# Designing a minibinder against a CoxG family protein

The target is a CoxG family protein from Hyphomicrobiales.

Target sequence: MELYDEVAINASPKQVYAALNDLDVLKRCIPGCGGLQRLSDTELEAMVVLKIGPIKARFSGIVKLDQSGAPESFSLSGHGNGGMAGHVRGGAQVTLVADGVDRTILRYGARAEVGGKLAQLGNRLVQSTARTLSAKFFETFAVVAGGNAVQAIKR

Starting binder: GIAELWERLLDAIRNLAELVKDDEDFAEYLRELLEEADEDPEAAEEIFGIMGTLVDIAEEAGDEDIDEETQEVFREIKRIVREYKRENQ

A model of the two together, with the target as the first chain:
């Protein structure tokens, strides 16, 4: 599963990059975040409650950060375990493009692979869930990082 | 028989889709299963499998925040899937 999108943020690329690395910001932006702890400069431990229709499935795991492309790019990868629901593995790449002095276009690509019972539900549900979670994350992020939600609707 | 169980399963999926219509992604997923059922007469085994898996995940996750009508549809789906497995022994 892969998806790509972009969002406009009323903040400089430097400010946006700093917000992407701020755990308090990330906790506010991740839908269903039950916990997020820094283990090292490059590793986070996360617990997230994933909503699958009316069902709430708990996932926990490790996220590794790659900040080597600062301040223009940022990526992450990770895996999570949800017990009987199964496991997920994935990552995201983010690119920041200045759009004036105090505005940034954030472009992202995300991928996910699922196994166990989640995989048996089919790829369509994984794709739609990932798209919805990504959109919700970056919608919230644009508000938190920029103060006003100014977003390009890509259709 | 299996034909009766199939019709009951499809009715349960339709009911679930209506009950969860505010969750657009999940409701659409259920409707796509119904479209597959209508278009492919051999889809039954796959759809029984998917709905059984969904019920299994729901049981492990718990249902404390799920409304009673939705819980009842999950219970009906569970009954249908169990009967299907017995008749396919």
């Amino acid at each position: 599963m892969e998806l790509y999108d972009e969002v406009a943020i009323n903040a400089s690329p430097k400010q946006v990059y700093a917000a992407l690395n701020d755990l308090d910001v990330l906790k506010r932006c991740i839908p269903g975040c039950g916990g997020l702890q820094r283990l090292s400069d490059t590793e986070l431990e996360a617990m997230v409650v994933l909503k699958i229709g009316p069902i709430k499935a708990r996932f926990s795991g490790i996220v590794k950060l790659d900040q080597s492309g600062a301040p223009e790019s940022f990526s992450l990868s990770g895996h999570g375990n949800g017990g009987m629901a199964g496991h997920v593995r994935g990552g995201a790449q983010v690119t920041l493009v200045a759009d004036g002095v105090d505005r940034t276009i954030l472009r992202y690509g995300a991928r996910a692979e699922v196994g166990g019972k989640l995989a048996q539900l089919g790829n369509r549900l994984v794709q739609s869930t990932a798209r919805t979670l990504s959109a919700k994350f970056f919608e919230t992020f644009a508000v938190v990082a920029g103060g006003n939600a100014v977003q390009a609707i890509k259709r | 028989g299996i034909a009766e169980l199939w019709e009951r399963l499809l009715d349960a999926i339709r009911n679930l889709a209506e009950l969860v219509k505010d969750d657009e992604d999940f409701a659409e997923y259920l409707r796509e299963l119904l479209e597959e059922a209508d278009e492919d007469p051999e889809a039954a085994e796959e759809i029984f499998g998917i709905m059984g898996t969904l019920v299994d995940i729901a049981e492990e996750a718990g249902d404390e925040d799920i409304d009673e009508e939705t819980q009842e549809v999950f219970r009906e789906i569970k009954r249908i899937v169990r009967e299907y497995k017995r008749e396919n022994q």

All structures and binding effects here are a prediction model's estimates, not measurements.

## The binder's central helices

Q: What happens to binding with arginine in place of binder Asp23, tryptophan in place of Ile57 and valine in place of Glu60?

A: It is predicted to fall sharply, so the starting binder remains the working design. Trp57 reaches more of the target, adding Ile55 and Leu118. However, Arg23 trades a salt bridge to target Lys51 for a backbone hydrogen bond to Gly53, and Val60 cannot hydrogen-bond to target Met84. Binder Phe26 also loses contacts, suggesting a shifted fit.

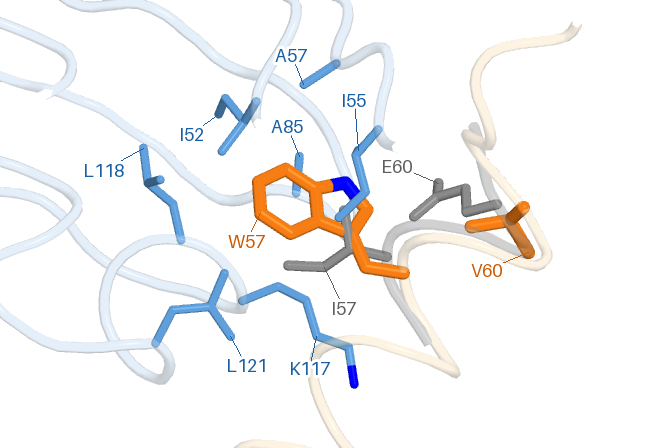
Tryptophan in place of Ile57 and valine in place of Glu60 near target Ile55, Ala85 and Leu121, with old side chains gray, new ones orange and target residues blue. Only one of the repeated predictions is pictured each time, with dashes for its possible hydrogen bonds; the text follows the consensus of the predictions, so the two can differ.

Q: Are tyrosine in place of Phe26, methionine in place of Leu54 and arginine in place of Glu60 a gain in affinity?

A: No, predicted affinity drops, and the changes are discarded. Tyr26 loses target Ile52, Met54 loses target Ile55, and Arg60 gives up the hydrogen bond to target Met84's backbone. Thinner hydrophobic packing may contribute.

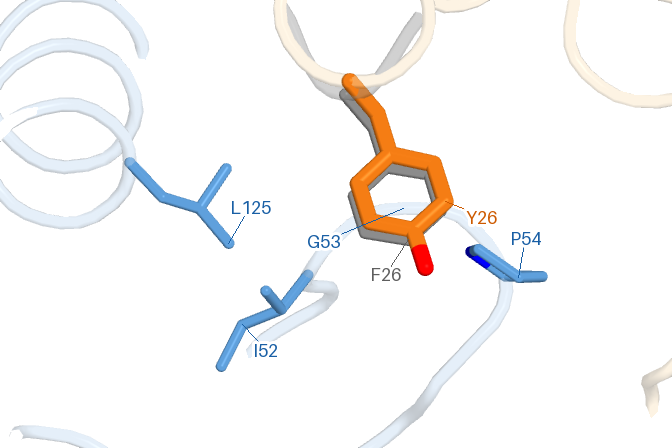
Tyrosine in place of Phe26, with target Ile52, Gly53, Pro54 and Leu125.

Q: If we swap in aspartate in place of Tyr29, leucine in place of Glu32 and phenylalanine in place of Ile57, does the binder hold on differently?

A: Yes, its modelled hold weakens, and the starting binder stays. Asp29 hydrogen-bonds to target Ser128 but leaves Leu121, which the tyrosine both covered and hydrogen-bonded to. Leu32 loses the salt bridge to target Arg124. Phe57 touches more hydrophobic residues, apparently without making up the difference.

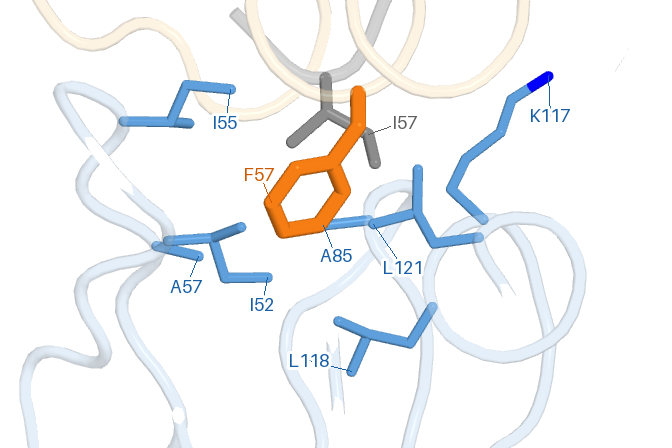
Phenylalanine in place of Ile57, with target Ile52, Ile55, Leu118 and Leu121.

## Facing the target helix

Q: What happens to binding with serine in place of Val20 and tryptophan in place of Tyr29?

A: It likely goes up, and this becomes the working design. Trp29 keeps the tyrosine's hydrogen bond to the backbone of target Leu121 and still lies against Leu121 and Leu125, which its larger ring may cover better. Ser20 only grazes target Pro54, while binder Asp23 switches from target Lys51 to the backbone of Gly53. Either change could be responsible.

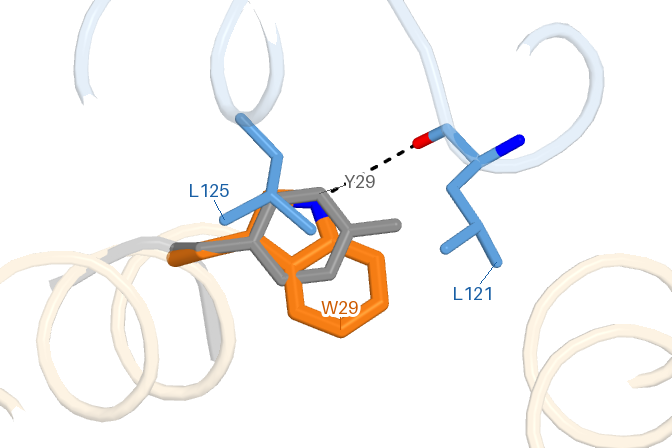
Tryptophan in place of Tyr29, with target Leu121 and Leu125.

Q: Do glutamate in place of Thr53 and leucine in place of Ala61 raise affinity?

A: No, computed affinity declines, and neither is kept. Glu53 forms a salt bridge with target Lys117, but binder Asp56 loses its own, so the acids may be competing. The threonine's contact with target Leu121 and hydrogen bond to Gln120 also go. Leu61 adds packing against target Ala57 and Ala85.

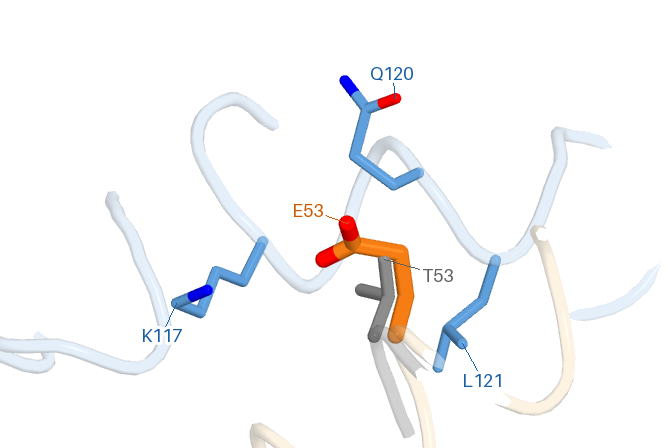
Glutamate in place of Thr53, with target Lys117, Gln120 and Leu121.

Q: With asparagine in place of Phe26, threonine in place of Glu32, serine in place of Glu60 and valine in place of Ile66, does the hold change?

A: Yes, it is predicted to loosen greatly, so the working design stands. Asn26 loses target Ile52, and both Val66 and binder Thr70 slip off target Pro54. Thr32 has a hydrogen bond to target Arg124 instead of a salt bridge, while Ser60 still touches target Met84. Stripping nonpolar cover from the target's Pro54 loop is a plausible cost.

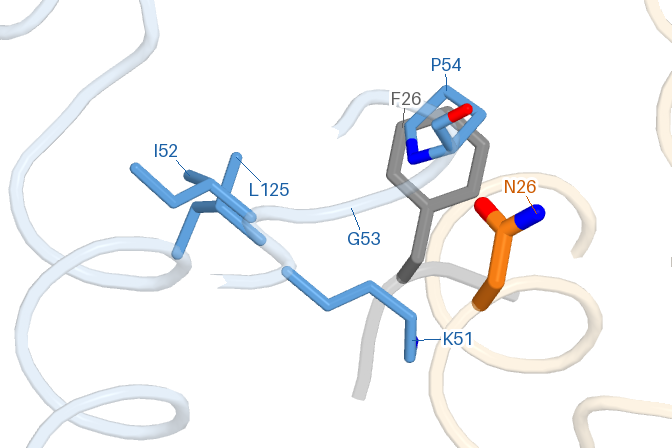
Asparagine in place of Phe26, with target Ile52, Gly53 and Pro54.

Q: What happens to binding with phenylalanine in place of Asp25, lysine in place of Glu60 and isoleucine in place of Glu64?

A: It likely falls a long way, and the changes are dropped. Phe25 rests on target Ser128 and Thr132 without the aspartate's hydrogen bond to Thr132, and a bulky ring may suit this polar patch poorly. Lys60 stays against target Met84, and Ile64 only brushes target Pro54.

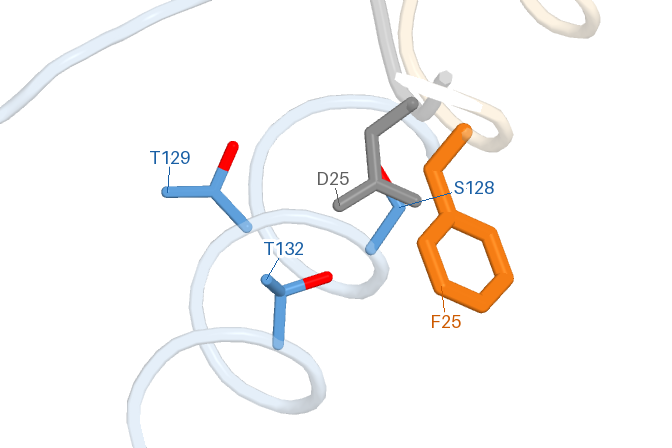
Phenylalanine in place of Asp25, with target Ser128, Thr129 and Thr132.

## The Pro54 loop and the polar rim

Q: Do valine in place of Ile66, methionine in place of Thr70 and tryptophan in place of Phe74 improve affinity?

A: No, predicted affinity is far lower, and none is kept. All three still touch target Pro54, and Trp74 keeps target Ile55. The contacts do not explain the loss, though the larger side chains might crowd the loop.

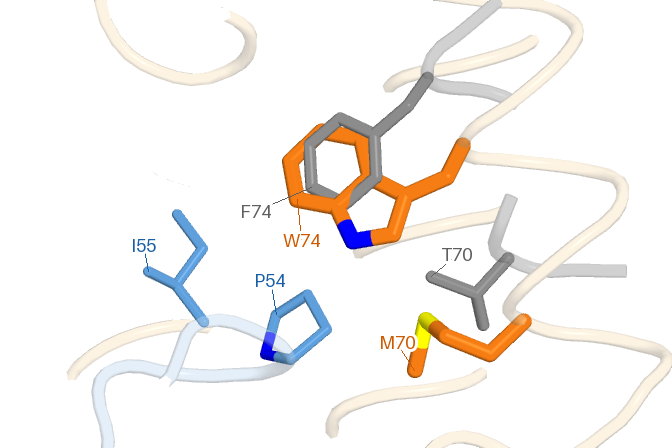
Tryptophan in place of Phe74 and methionine in place of Thr70, with target Pro54 and Ile55.

Q: If we swap in valine in place of Asp25, glutamate in place of Asp56 and methionine in place of Glu60, is the hold any different?

A: Not really; it is modelled as about the same, and the working design stays. Val25 sits against target Ser128 and Thr132 without a hydrogen bond, so that bond seems dispensable here. Glu56 preserves the salt bridge to target Lys117, and Met60 touches that lysine as well as Met84.

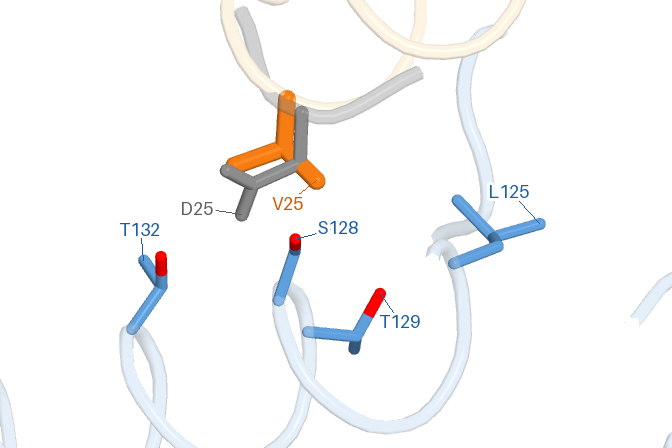
Valine in place of Asp25, with target Ser128 and Thr132.

Q: What happens to binding with asparagine in place of Asp23, valine in place of Ile57 and glutamate in place of Phe74?

A: It is expected to drop steeply, so this step is set aside. Asn23 loses the hydrogen bond to target Gly53, and the shorter Val57 no longer reaches target Leu118 or Leu121. Glu74 loses target Ile55 and puts a probably unwelcome charge beside nonpolar Pro54. Binder Asp56 also loses its salt bridge.

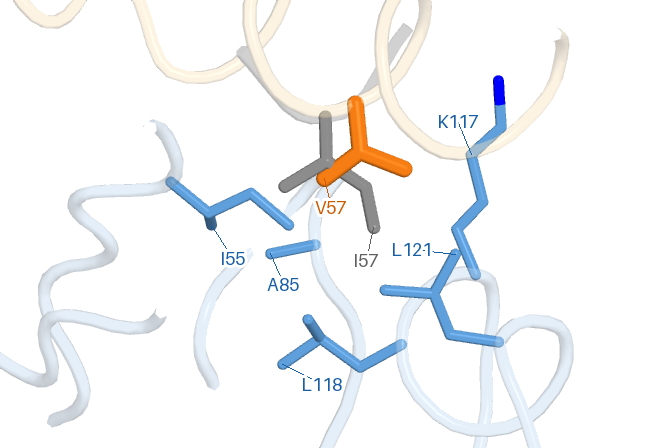
Valine in place of Ile57, with target Ile55, Lys117, Leu118 and Leu121.

Q: Are asparagine in place of Asp25, alanine in place of Thr53 and methionine in place of Ile66 a gain in affinity?

A: Yes, predicted affinity improves, and all three enter the working design. Asn25 keeps the hydrogen bond to target Thr132 and adds one to the backbone of Ser128, plausibly because an amide can donate where aspartate only accepts. Ala53 still touches target Lys117 and Gln120, though the hydrogen bond to Gln120 and the contact with Leu121 go. Met66 stays on target Pro54. Their separate contributions are unknown.

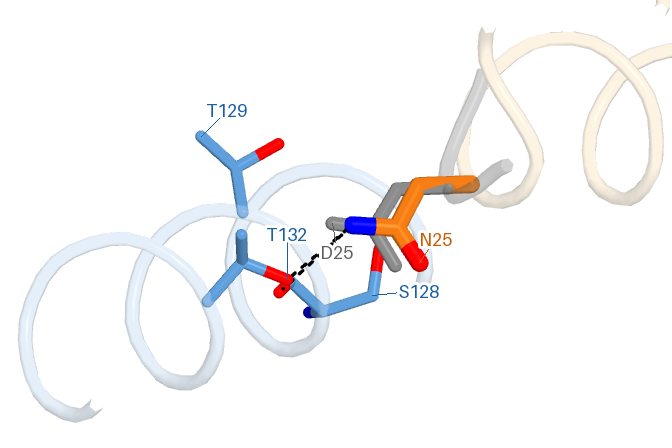
Asparagine in place of Asp25, with target Ser128 and Thr132.

Q: With phenylalanine in place of Asn25, methionine in place of Phe26 and valine in place of Ala61, does the binder hold differently?

A: Yes, its computed hold is much weaker, and the changes are dropped. Phe25 forfeits the asparagine's hydrogen bonds, Met26 loses target Pro54, and Val61 makes only glancing contact. Binder Trp29 and Glu60 also lose their hydrogen bonds to the target backbone, suggesting that the disturbance spreads.

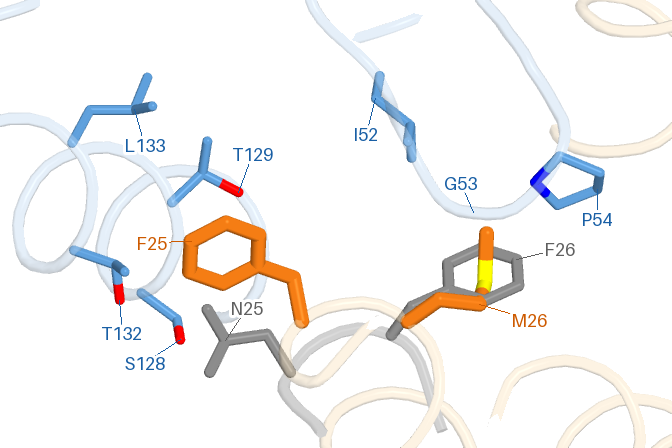
Phenylalanine in place of Asn25 and methionine in place of Phe26, with target Ile52, Pro54, Ser128 and Thr132.

## Around target Met84, Pro54 and Ser128

Q: What happens to binding with alanine in place of Glu32, methionine in place of Ile50, aspartate in place of Glu60 and valine in place of Ile80?

A: It likely goes up, and this becomes the working design. Asp60 keeps the hydrogen bond to target Met84's backbone with a shorter, less flexible side chain, though it leaves Gly83. Ala32 touches target Arg124 without a salt bridge, Met50 has less contact with target Leu121, and Val80 makes no lasting target contact. The contacts offer no clear reason for the gain.

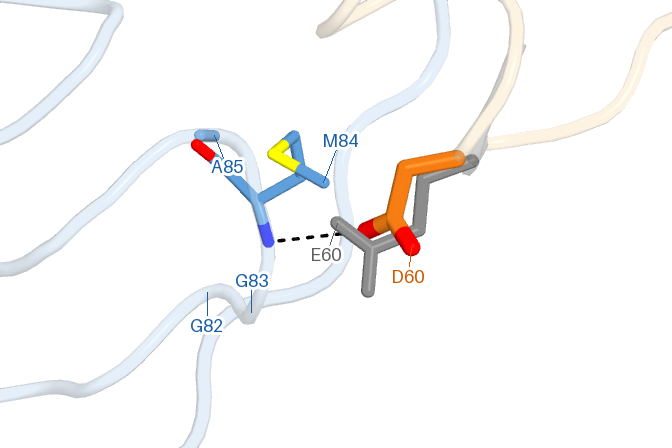
Aspartate in place of Glu60, with target Gly83, Met84 and Ala85.

Q: Do isoleucine in place of Met66 and tyrosine in place of Phe74 increase affinity?

A: No, modelled affinity falls sharply, and neither is kept. Both still touch target Pro54, and Tyr74 keeps target Ile55, so the contacts leave this unexplained. The added hydroxyl may sit poorly in nonpolar surroundings.

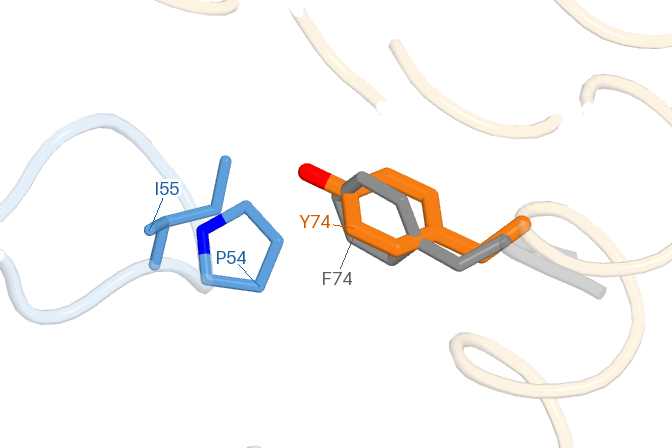
Tyrosine in place of Phe74, with target Pro54 and Ile55.

Q: If we swap in aspartate in place of Asn25 and tyrosine in place of Phe74, does the hold change?

A: Yes, it is predicted to weaken, and the working design stands. Asp25 keeps the hydrogen bond to target Thr132 but loses the one to Ser128's backbone. Tyr74 retains the phenylalanine's contacts. Its presence in both this step and the previous one makes it suspect, although it is never tested alone.

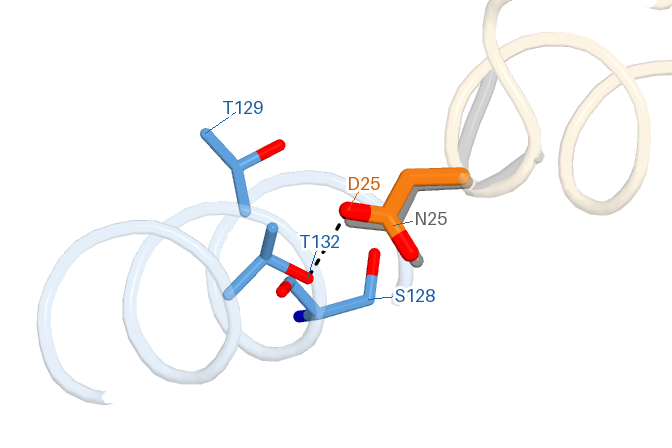
Aspartate in place of Asn25, with target Ser128 and Thr132.

## What this target wants

The best design carries Ser20, Asn25, Trp29, Ala32, Met50, Ala53, Asp60, Met66 and Val80. It is predicted to bind far better than the start, with a confidently modelled interface.

Final binder: GIAELWERLLDAIRNLAELSKDDENFAEWLRALLEEADEDPEAAEEIFGMMGALVDIAEDAGDEDMDEETQEVFREIKRVVREYKRENQ

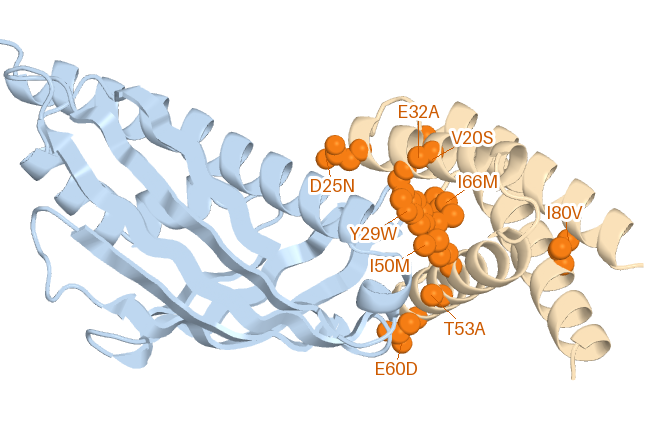
The final complex, with the target pale blue, the binder pale orange and side chains that differ from the start as orange spheres.

Because changes come in groups, each position's preference is an inference. The predictions favor nonpolar cover for the target's stretch from Ile52 to Ile55, supplied by binder Phe26, Leu54, Met66 and Phe74. Against the target helix around Leu121, they favor the large, hydrogen-bonding ring of Trp29 and the medium-sized Ile57.

At the rim, they favor compact polar side chains on the binder: Asp23 for target Gly53, Asn25 for target Ser128 and Thr132, and Asp60 for target Met84. An acid at binder position 56 pairs with target Lys117, while alanine suffices at binder positions 32 and 53.

They argue against replacing binder Phe26, Ile57 or Phe74, since every variant that does so fares worse. The same holds for phenylalanine at 25, glutamate at 53, a positive charge at 60 and valine at 66. Touching more of the target does not by itself improve predicted binding.